# Fitting a nanobody to a fungal exonuclease domain

The surface in question is a group of strands, rich in small and hydrophobic residues, together with nearby loops and short helical stretches. It belongs to an exonuclease domain-containing protein from an Agaricomycetes fungus of uncertain placement, and our sequence may be just one domain of it.

The target: MSKLTSPTPALIIGLACTVVGVGPGGSTHMLASVAVVDYRGQTLLDTYVQPTMQVSDYRTATTGIVEGHLAPGSAMRFQDVQARVADLMKGKVVVGHSLWLDLSGTRVADAGAPEL

The starting nanobody: QVQLQESGGGLVQAGGSLRLSCAASGTMYRLNQTGWYRQAPGKERELVASIRKSGNIFYADSVKGRFTISRDNAKNTVYLQMNSLKPEDTAVYYCAVRAANLGEWFKRRMYWGQGTQVTVSS

Predicted complex (target, then binder):
């Protein structure tokens, strides 16, 4: 019977997603910003994400996001963000990533990361 | 928790200049993005300029070429240099940051300052 060992702090990264509203009523979430930090709090990625659907509510009072943040030249394409985040998560224990799973359709790499 | 202190507002003649400062403090935090927003009476709060930790900068079209955002990381302070001011720039200017809370280093939240009045006379 094998047991998972606790990861060292150096294997831990944090993933934070910020979303805007899409669809009727603006209640559906779409990824608009991603930050990845290491265990020391050093930023590994901090980017806006270009919309894949038309935004109906930027939720600016809580997100700080406006249309210009998500424009080409300010934001990375969604596919590029997906690839970069997947690469950063390889071999890592990821915290705060459950919203990423919903928004990207990508499972977190098996590194012992807790799910919600 | 993050605390924000804006300064540098005031009354200025059209065509003049002001420099706003936003100093961030707190026991432990990680700043991801700082922005300046403004709100004129009867209008919605709008983004004026923002700067990400990476150094990437955004300006509203209404201020491009006249306003410059900059950051002093050693002081945890963000500046807004406002040149060629117009009466239309009259508003309360708010500093806002996205920062990670102590103990939740992966979760970012928006924090707002109390605002500083800028009045541009014609």
């Amino acid at each position: 019977m094998s047991k998972l060992t606790s990861p060292t702090p150096a294997l831990i990264i944090g993933l934070a997603c910020t979303v805007v509203g899409v669809g009727p009523g603006g209640s559906t979430h779409m990824l608009a910003s991603v930050a990845v930090v290491d265990y020391r709090g050093q930023t590994l990625l901090d980017t806006y994400v270009q919309p894949t659907m038309q935004v109906s509510d930027y939720r600016t009072a809580t997100t700080g996001i406006v249309e210009g943040h998500l424009a080409p030249g300010s934001a990375m394409r969604f596919q590029d963000v997906q690839a970069r985040v997947a690469d950063l998560m390889k071999g890592k224990v990821v915290v705060g990533h459950s919203l990423w799973l919903d928004l990207s359709g990508t499972r977190v790499a098996d590194a012992g990361a807790p799910e919600l | 928790q993050v605390q924000l202190q804006e300064s540098g507002g005031g009354l200025v003649q059209a065509g003049g200049s002001l420099r706003l400062s936003c100093a961030a403090s707190g026991t432990m935090y990680r700043l991801n993005q700082t922005g300046w927003y403004r709100q004129a009476p009867g209008k919605e709060r709008e983004l004026v300029a923002s700067i990400r930790k990476s150094g990437n900068i955004f300006y509203a079209d209404s201020v491009k070429g006249r306003f410059t955002i900059s950051r002093d990381n050693a002081k945890n302070t963000v500046y807004l240099q406002m040149n060629s001011l117009k009466p239309e720039d009259t508003a309360v200017y708010y500093c806002a940051v996205r920062a990670a809370n102590l103990g939740e280093w992966f979760k970012r939240r928006m924090y707002w300052g109390q605002g500083t009045q800028v009045t541009v006379s014609s």

Every structure and binding outcome here comes from computer prediction, with nothing measured at the bench. Residues are numbered sequentially along each chain, not by an antibody scheme. Each mutant is made from, and compared with, the best design so far: the parent. The first parent has no reliable predicted placement on the target.

## 1. R30F and F106W

Problem: Suppose we swap in R30F in CDR1 and F106W in CDR3. Is that an upgrade?

Solution: No, the prediction is more of a wash, so the parent stays. W106 rests on target V95 and G96, while F30 only grazes target G41. These added rings bring no evident benefit together.

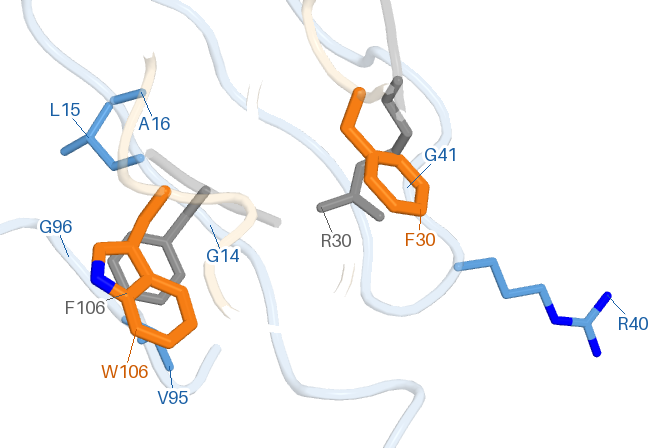
F106W and R30F near target G41, V95 and G96, with old side chains gray, new ones orange and target residues blue. In every panel, a dashed line is a polar contact in that particular model; only those that persist from model to model count as bonds in the text.

## 2. K53Q and R98F

Problem: With K53Q in CDR2 and R98F in CDR3, does the mutant bind more tightly?

Solution: No, it is predicted to bind about as tightly, and we keep the parent. Both changes remove a positive charge. F98 lies against target T18, and Q53 finds no lasting partner.

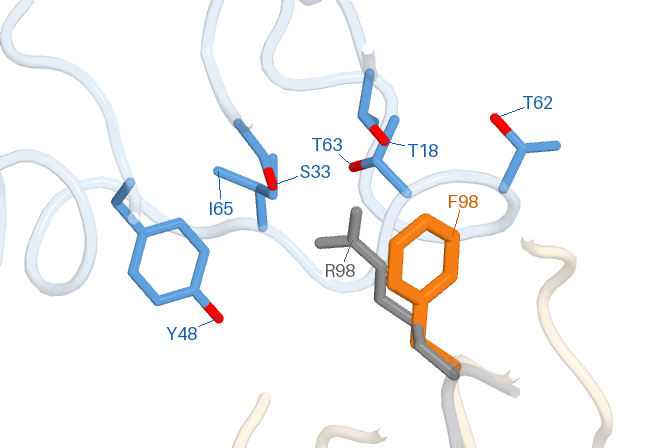
R98F with target T18, S33, Y48 and T63.

## 3. R30L and F58Q

Problem: What is the expected effect of R30L in CDR1 plus F58Q in CDR2?

Solution: Essentially no effect on binding is expected, so neither is kept. L30 makes a hydrophobic contact with target V37, and the Q58 amide hydrogen-bonds to target S74. Plausible contacts need not add up to a better interface.

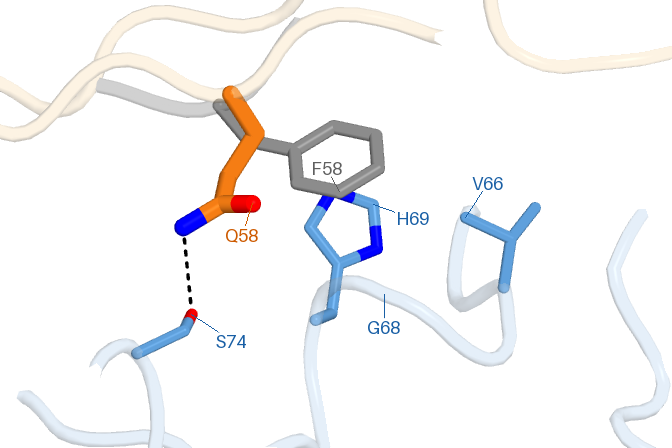
F58Q with target V66, G68, H69 and S74.

## 4. R52E and R98T

Problem: Are R52E in CDR2 and R98T in CDR3 worth making?

Solution: Probably not; binding is predicted to fall, and both are dropped. One change reverses a positive charge and the other removes one. Neither parent nor mutant docks reliably, so contacts cannot explain the loss.

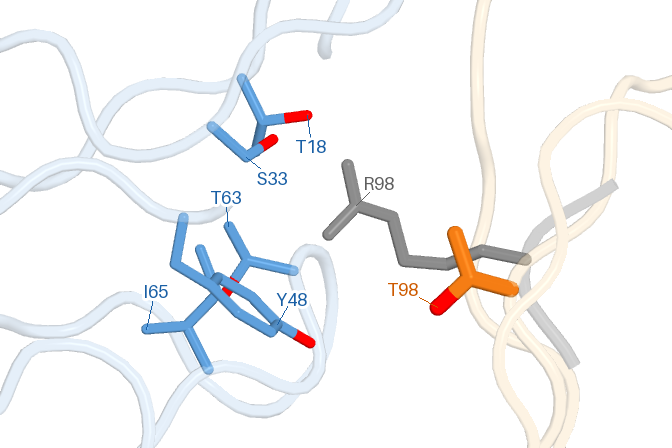
R98T with target T18, S33, Y48 and T63.

## 5. N32L and F106Y

Problem: Compare the parent with a mutant carrying N32L in CDR1 and F106Y in CDR3. Which binds more tightly?

Solution: The mutant, by prediction, and it becomes the parent. The nanobody now has a defined position, with Y106 lying across target G14, L15, V95 and G96. Glycines leave backbone exposed, which suits a flat ring. L32 makes no steady contact, but the changes come together, so neither gets sole credit.

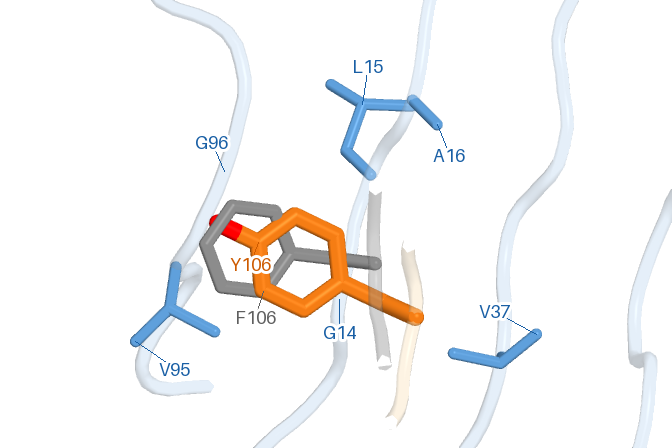
F106Y with target G14, L15, V95 and G96.

## 6. W105L

Problem: Suppose we put W105L into CDR3. Would binding improve?

Solution: No, this is a predicted downgrade, and W105 stays. The tryptophan spreads over target I12, I13, G14, V37, D38, Y39 and V95. With leucine, the docking becomes uncertain again. A smaller hydrophobic side chain apparently cannot cover this broad patch.

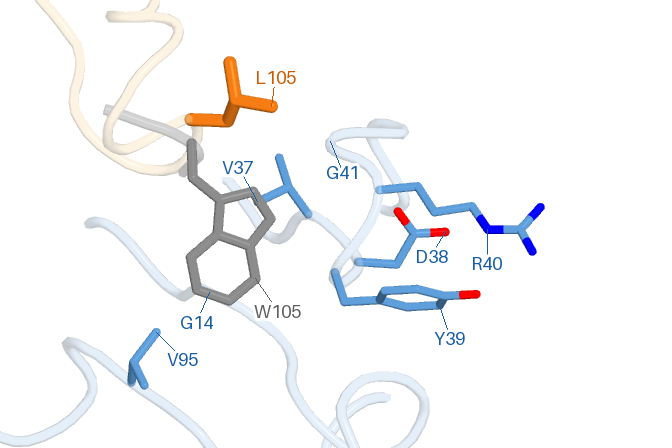
W105L with target G14, V37, Y39 and V95.

## 7. W105Q

Problem: Does W105Q, at the same CDR3 position, give tighter binding than the parent?

Solution: No, predicted binding is weaker, so the parent stands. The tryptophan's packing around target I12, V37 and V95 again gives way to an uncertain placement. Glutamine can donate a hydrogen bond, as tryptophan can, but lacks the large nonpolar face that seems to matter here.

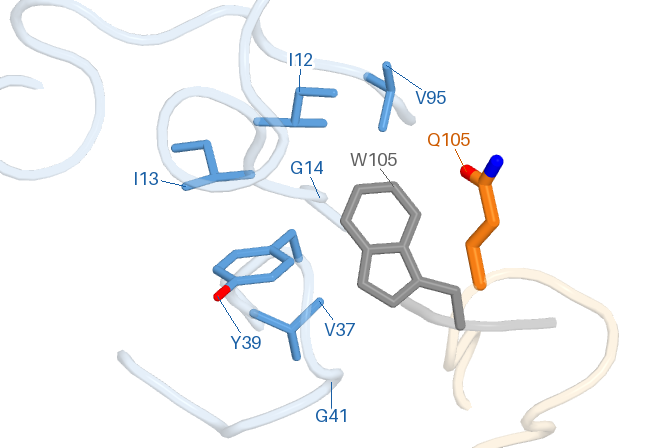
W105Q laid onto the parent's pose, with target I12, G14, V37 and V95.

## 8. F58L

Problem: What should we expect from F58L in CDR2?

Solution: It is expected to enhance binding greatly, and we carry it forward. F58 has no stable contact, whereas L58 settles against target G68 and H69. Binder S50 gains a hydrogen bond to that histidine, and binder Y106 now also reaches target A16 and V37. A compact, branched side chain probably fits this helical stretch better than a rigid ring, letting the whole nanobody seat more closely.

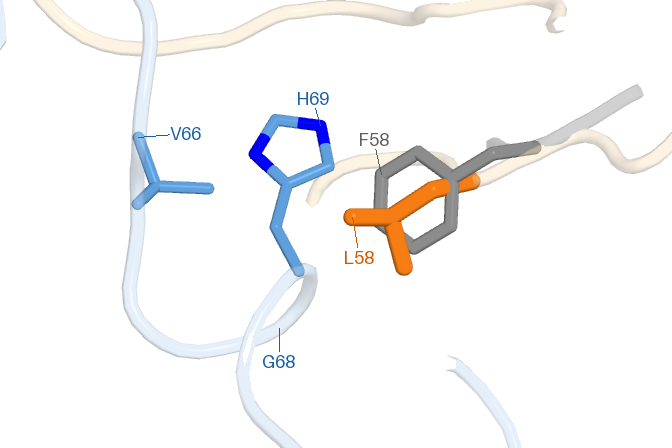
F58L with target V66, G68 and H69.

## 9. R108M and M110F

Problem: Is it worth trying R108M and M110F, both in CDR3?

Solution: Probably not, as a drop in binding is predicted; the parent remains. R108 packs against target A35, hydrogen-bonds to T43 and forms a salt bridge with D46. Methionine touches target A16 and A35 but loses both polar links. F110 extends the old contact with target T63 to T62 and G64, while binder W105 loses some of its hold. The missing salt bridge is a likely cost, though this pair cannot prove it.

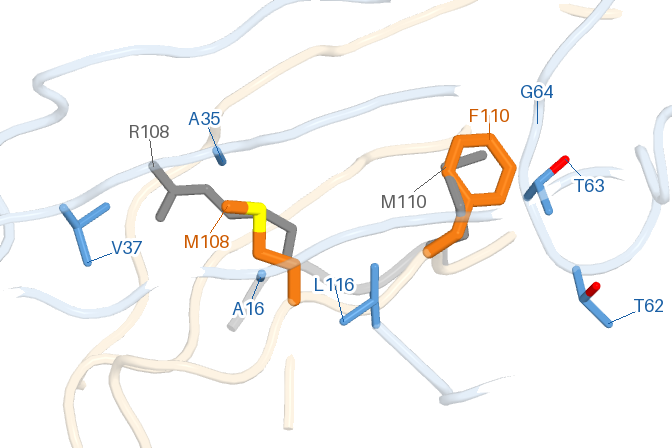
R108M and M110F with target A16, A35, T62, T63 and G64.

## 10. W105L and R108M

Problem: Which binds more tightly, the parent or a mutant with W105L and R108M in CDR3?

Solution: The parent does, in the model, and it stays. L105 reaches only target G14 and V37, losing the tryptophan's broad packing and its hydrogen bond to the target D38 backbone. M108 again trades polar links for packing on target alanines. Binder Y106 also comes away from target G14, L15 and A16, suggesting that these loop residues support one another.

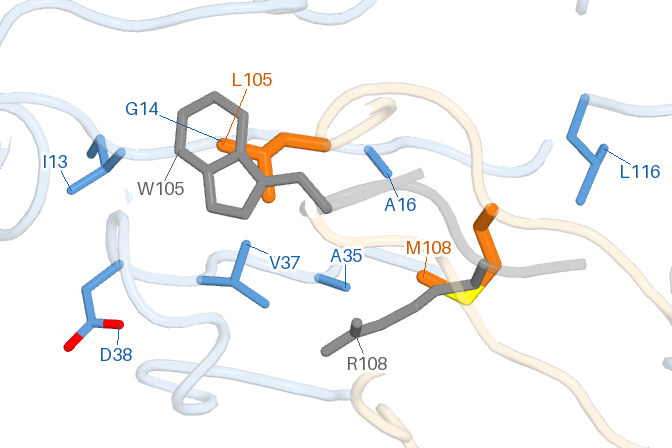
W105L and R108M with target G14, A16, A35 and V37.

## 11. R98I and W105E

Problem: Suppose CDR3 takes R98I and W105E. Is that a step up?

Solution: No, it is a large predicted downgrade, and both are discarded. R98 forms a salt bridge with target D46, whereas I98 just brushes target T63. E105 keeps none of the tryptophan's contacts. A carboxylate is probably ill suited to a largely nonpolar patch beside the acidic target D38, although either change could drive the loss.

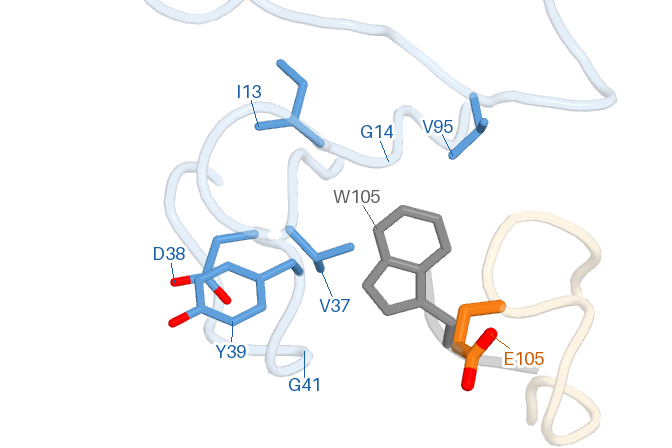
W105E with target G14, V37, D38 and Y39.

## 12. R52M and M110F

Problem: Do R52M in CDR2 and M110F in CDR3 make the nanobody bind more tightly?

Solution: Yes, tighter binding is predicted, and this is the new parent. M52 gives up the arginine's hydrogen bond to the target D46 backbone, but keeps packing on Y48 and adds H69. Flexible, nonpolar methionine plausibly suits those rings. F110 covers target G64 as well as T63, and binder Q33 gains a hydrogen bond to target H69. We cannot divide the credit, but F110 now appears with R108 intact, unlike in mutant 9.

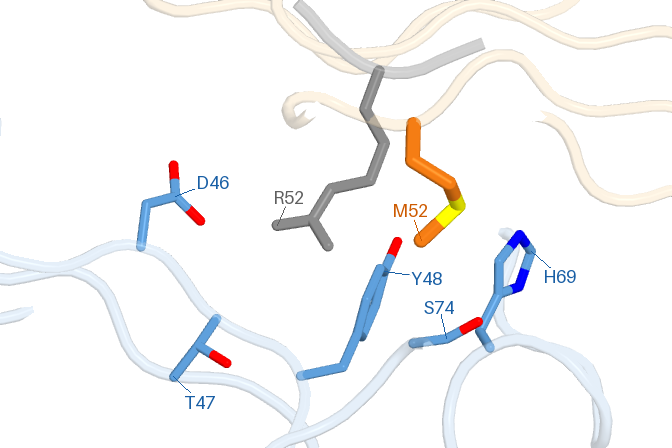
R52M with target D46, Y48 and H69.

## 13. R108M

Problem: What is the expected effect of R108M alone in CDR3?

Solution: It is expected to diminish binding, so R108 stays. Methionine touches target A16, but the arginine's contacts with A35, T43 and D46 disappear. Binder Q33 and M52 also lose their links to target H69. With the change isolated, we can infer that this position needs charge and hydrogen bonding as well as length.

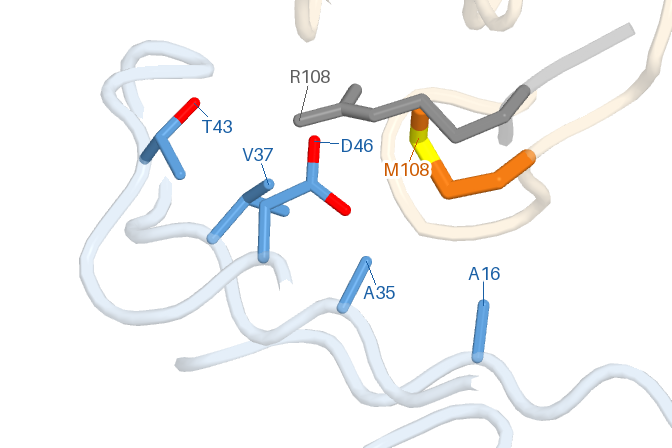
R108M with target A16, A35, T43 and D46.

## 14. L58F and F110A

Problem: How about L58F in CDR2 with F110A in CDR3: worth it?

Solution: Probably not; predicted binding falls sharply, and we keep the parent. The nanobody shifts on the target. Where L58 sits snugly on target G68 and H69, F58 only skims G68 and S74. A110 retains target T63 and makes a backbone hydrogen bond with T62, but loses G64. The result agrees with mutant 8's preference for leucine, though removing the ring at 110 may contribute.

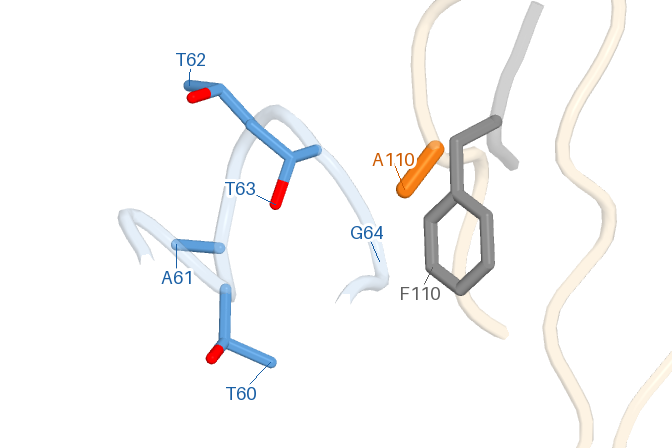
F110A with target T62, T63 and G64.

## 15. Y106L

Problem: Set Y106L, in CDR3, against the parent. Which binds more tightly?

Solution: The prediction favors the parent, so Y106 stays. Tyrosine spans target G14, L15, A16, V37, V95 and G96, of which leucine keeps only G14 and V95. Binder R108 also loses its links to target T43 and D46. The tyrosine seems both to cover the strands and to help position the loop.

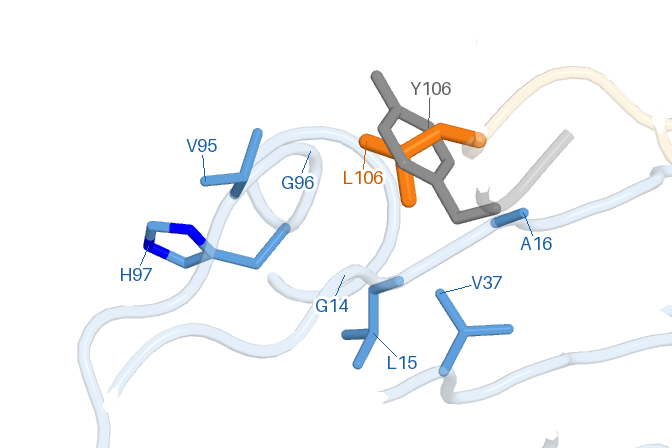
Y106L with target G14, L15, A16, V95 and G96.

## 16. W105L and R108M

Problem: Suppose we repeat the CDR3 pair W105L and R108M, now with M52 and F110 present. Is it an upgrade?

Solution: No, it is again a predicted downgrade, and the parent stands. The nanobody moves, leaving L105 on target V95 alone and M108 on A16 and C17, without the D46 salt bridge. M52 and F110 apparently cannot make up for losing the tryptophan and arginine.

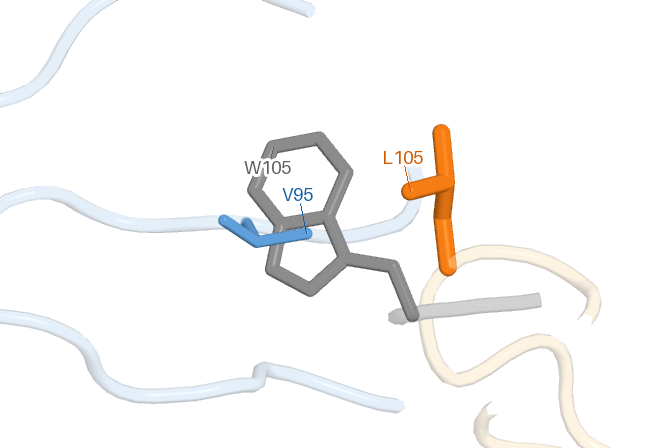
W105L beside target V95, with the parent laid onto the mutant's pose.

## 17. I57A and W105L

Problem: With I57A in CDR2 and W105L in CDR3, does the mutant bind more tightly?

Solution: No, it is predicted to bind far less tightly, and neither change is kept. L105 retains only target Y39 from the tryptophan's patch, and binder Q33 and M52 lose target H69. Position 57 has no steady contact before or after. Losing W105 is a familiar cost, but the contacts do not show what I57A adds to it.

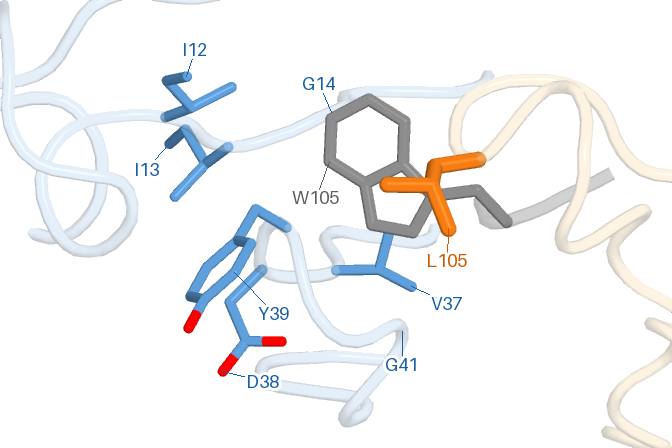
W105L with target I12, G14, V37 and Y39.

## What this target wants

The best design is mutant 12, carrying N32L, R52M, F58L, F106Y and M110F. It has a confidently modelled interface and far better predicted binding than the start.

Its sequence: QVQLQESGGGLVQAGGSLRLSCAASGTMYRLLQTGWYRQAPGKERELVASIMKSGNILYADSVKGRFTISRDNAKNTVYLQMNSLKPEDTAVYYCAVRAANLGEWYKRRFYWGQGTQVTVSS

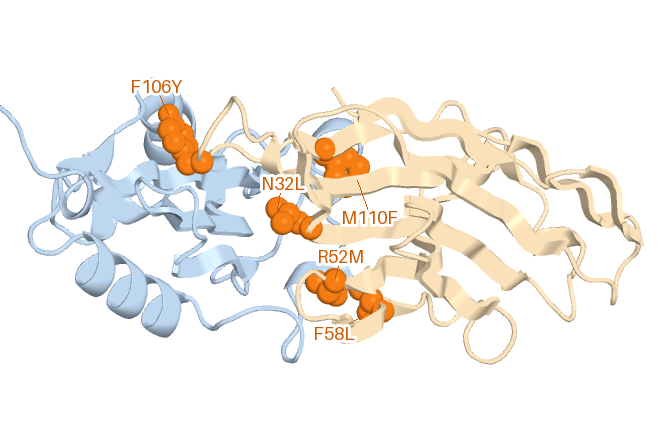
The final complex, with the target pale blue, the binder pale orange and side chains that differ from the start as orange spheres.

On the target's strands, the predictions favor broad aromatic side chains from CDR3. Binder W105 covers the patch around target I12, G14 and V95 and hydrogen-bonds to the D38 backbone, while binder Y106 lies alongside on target G14 to A16. Around target D46 they favor positive charge, supplied by binder R108 and R98, with the firmer evidence for R108.

Near target G68 and H69, the preference is for a compact hydrophobic side chain, binder L58. Binder M52 and Q33 meet target Y48 and H69, and binder F110 rests on target T63 and G64, though none of these is tested alone. The binder's framework completes the interface, with Y37 on target G64, L47 on V66 and H69, and W112 on A61.

The predictions argue against smaller or polar replacements for binder W105, leucine at 106, an uncharged methionine at 108 and phenylalanine at 58.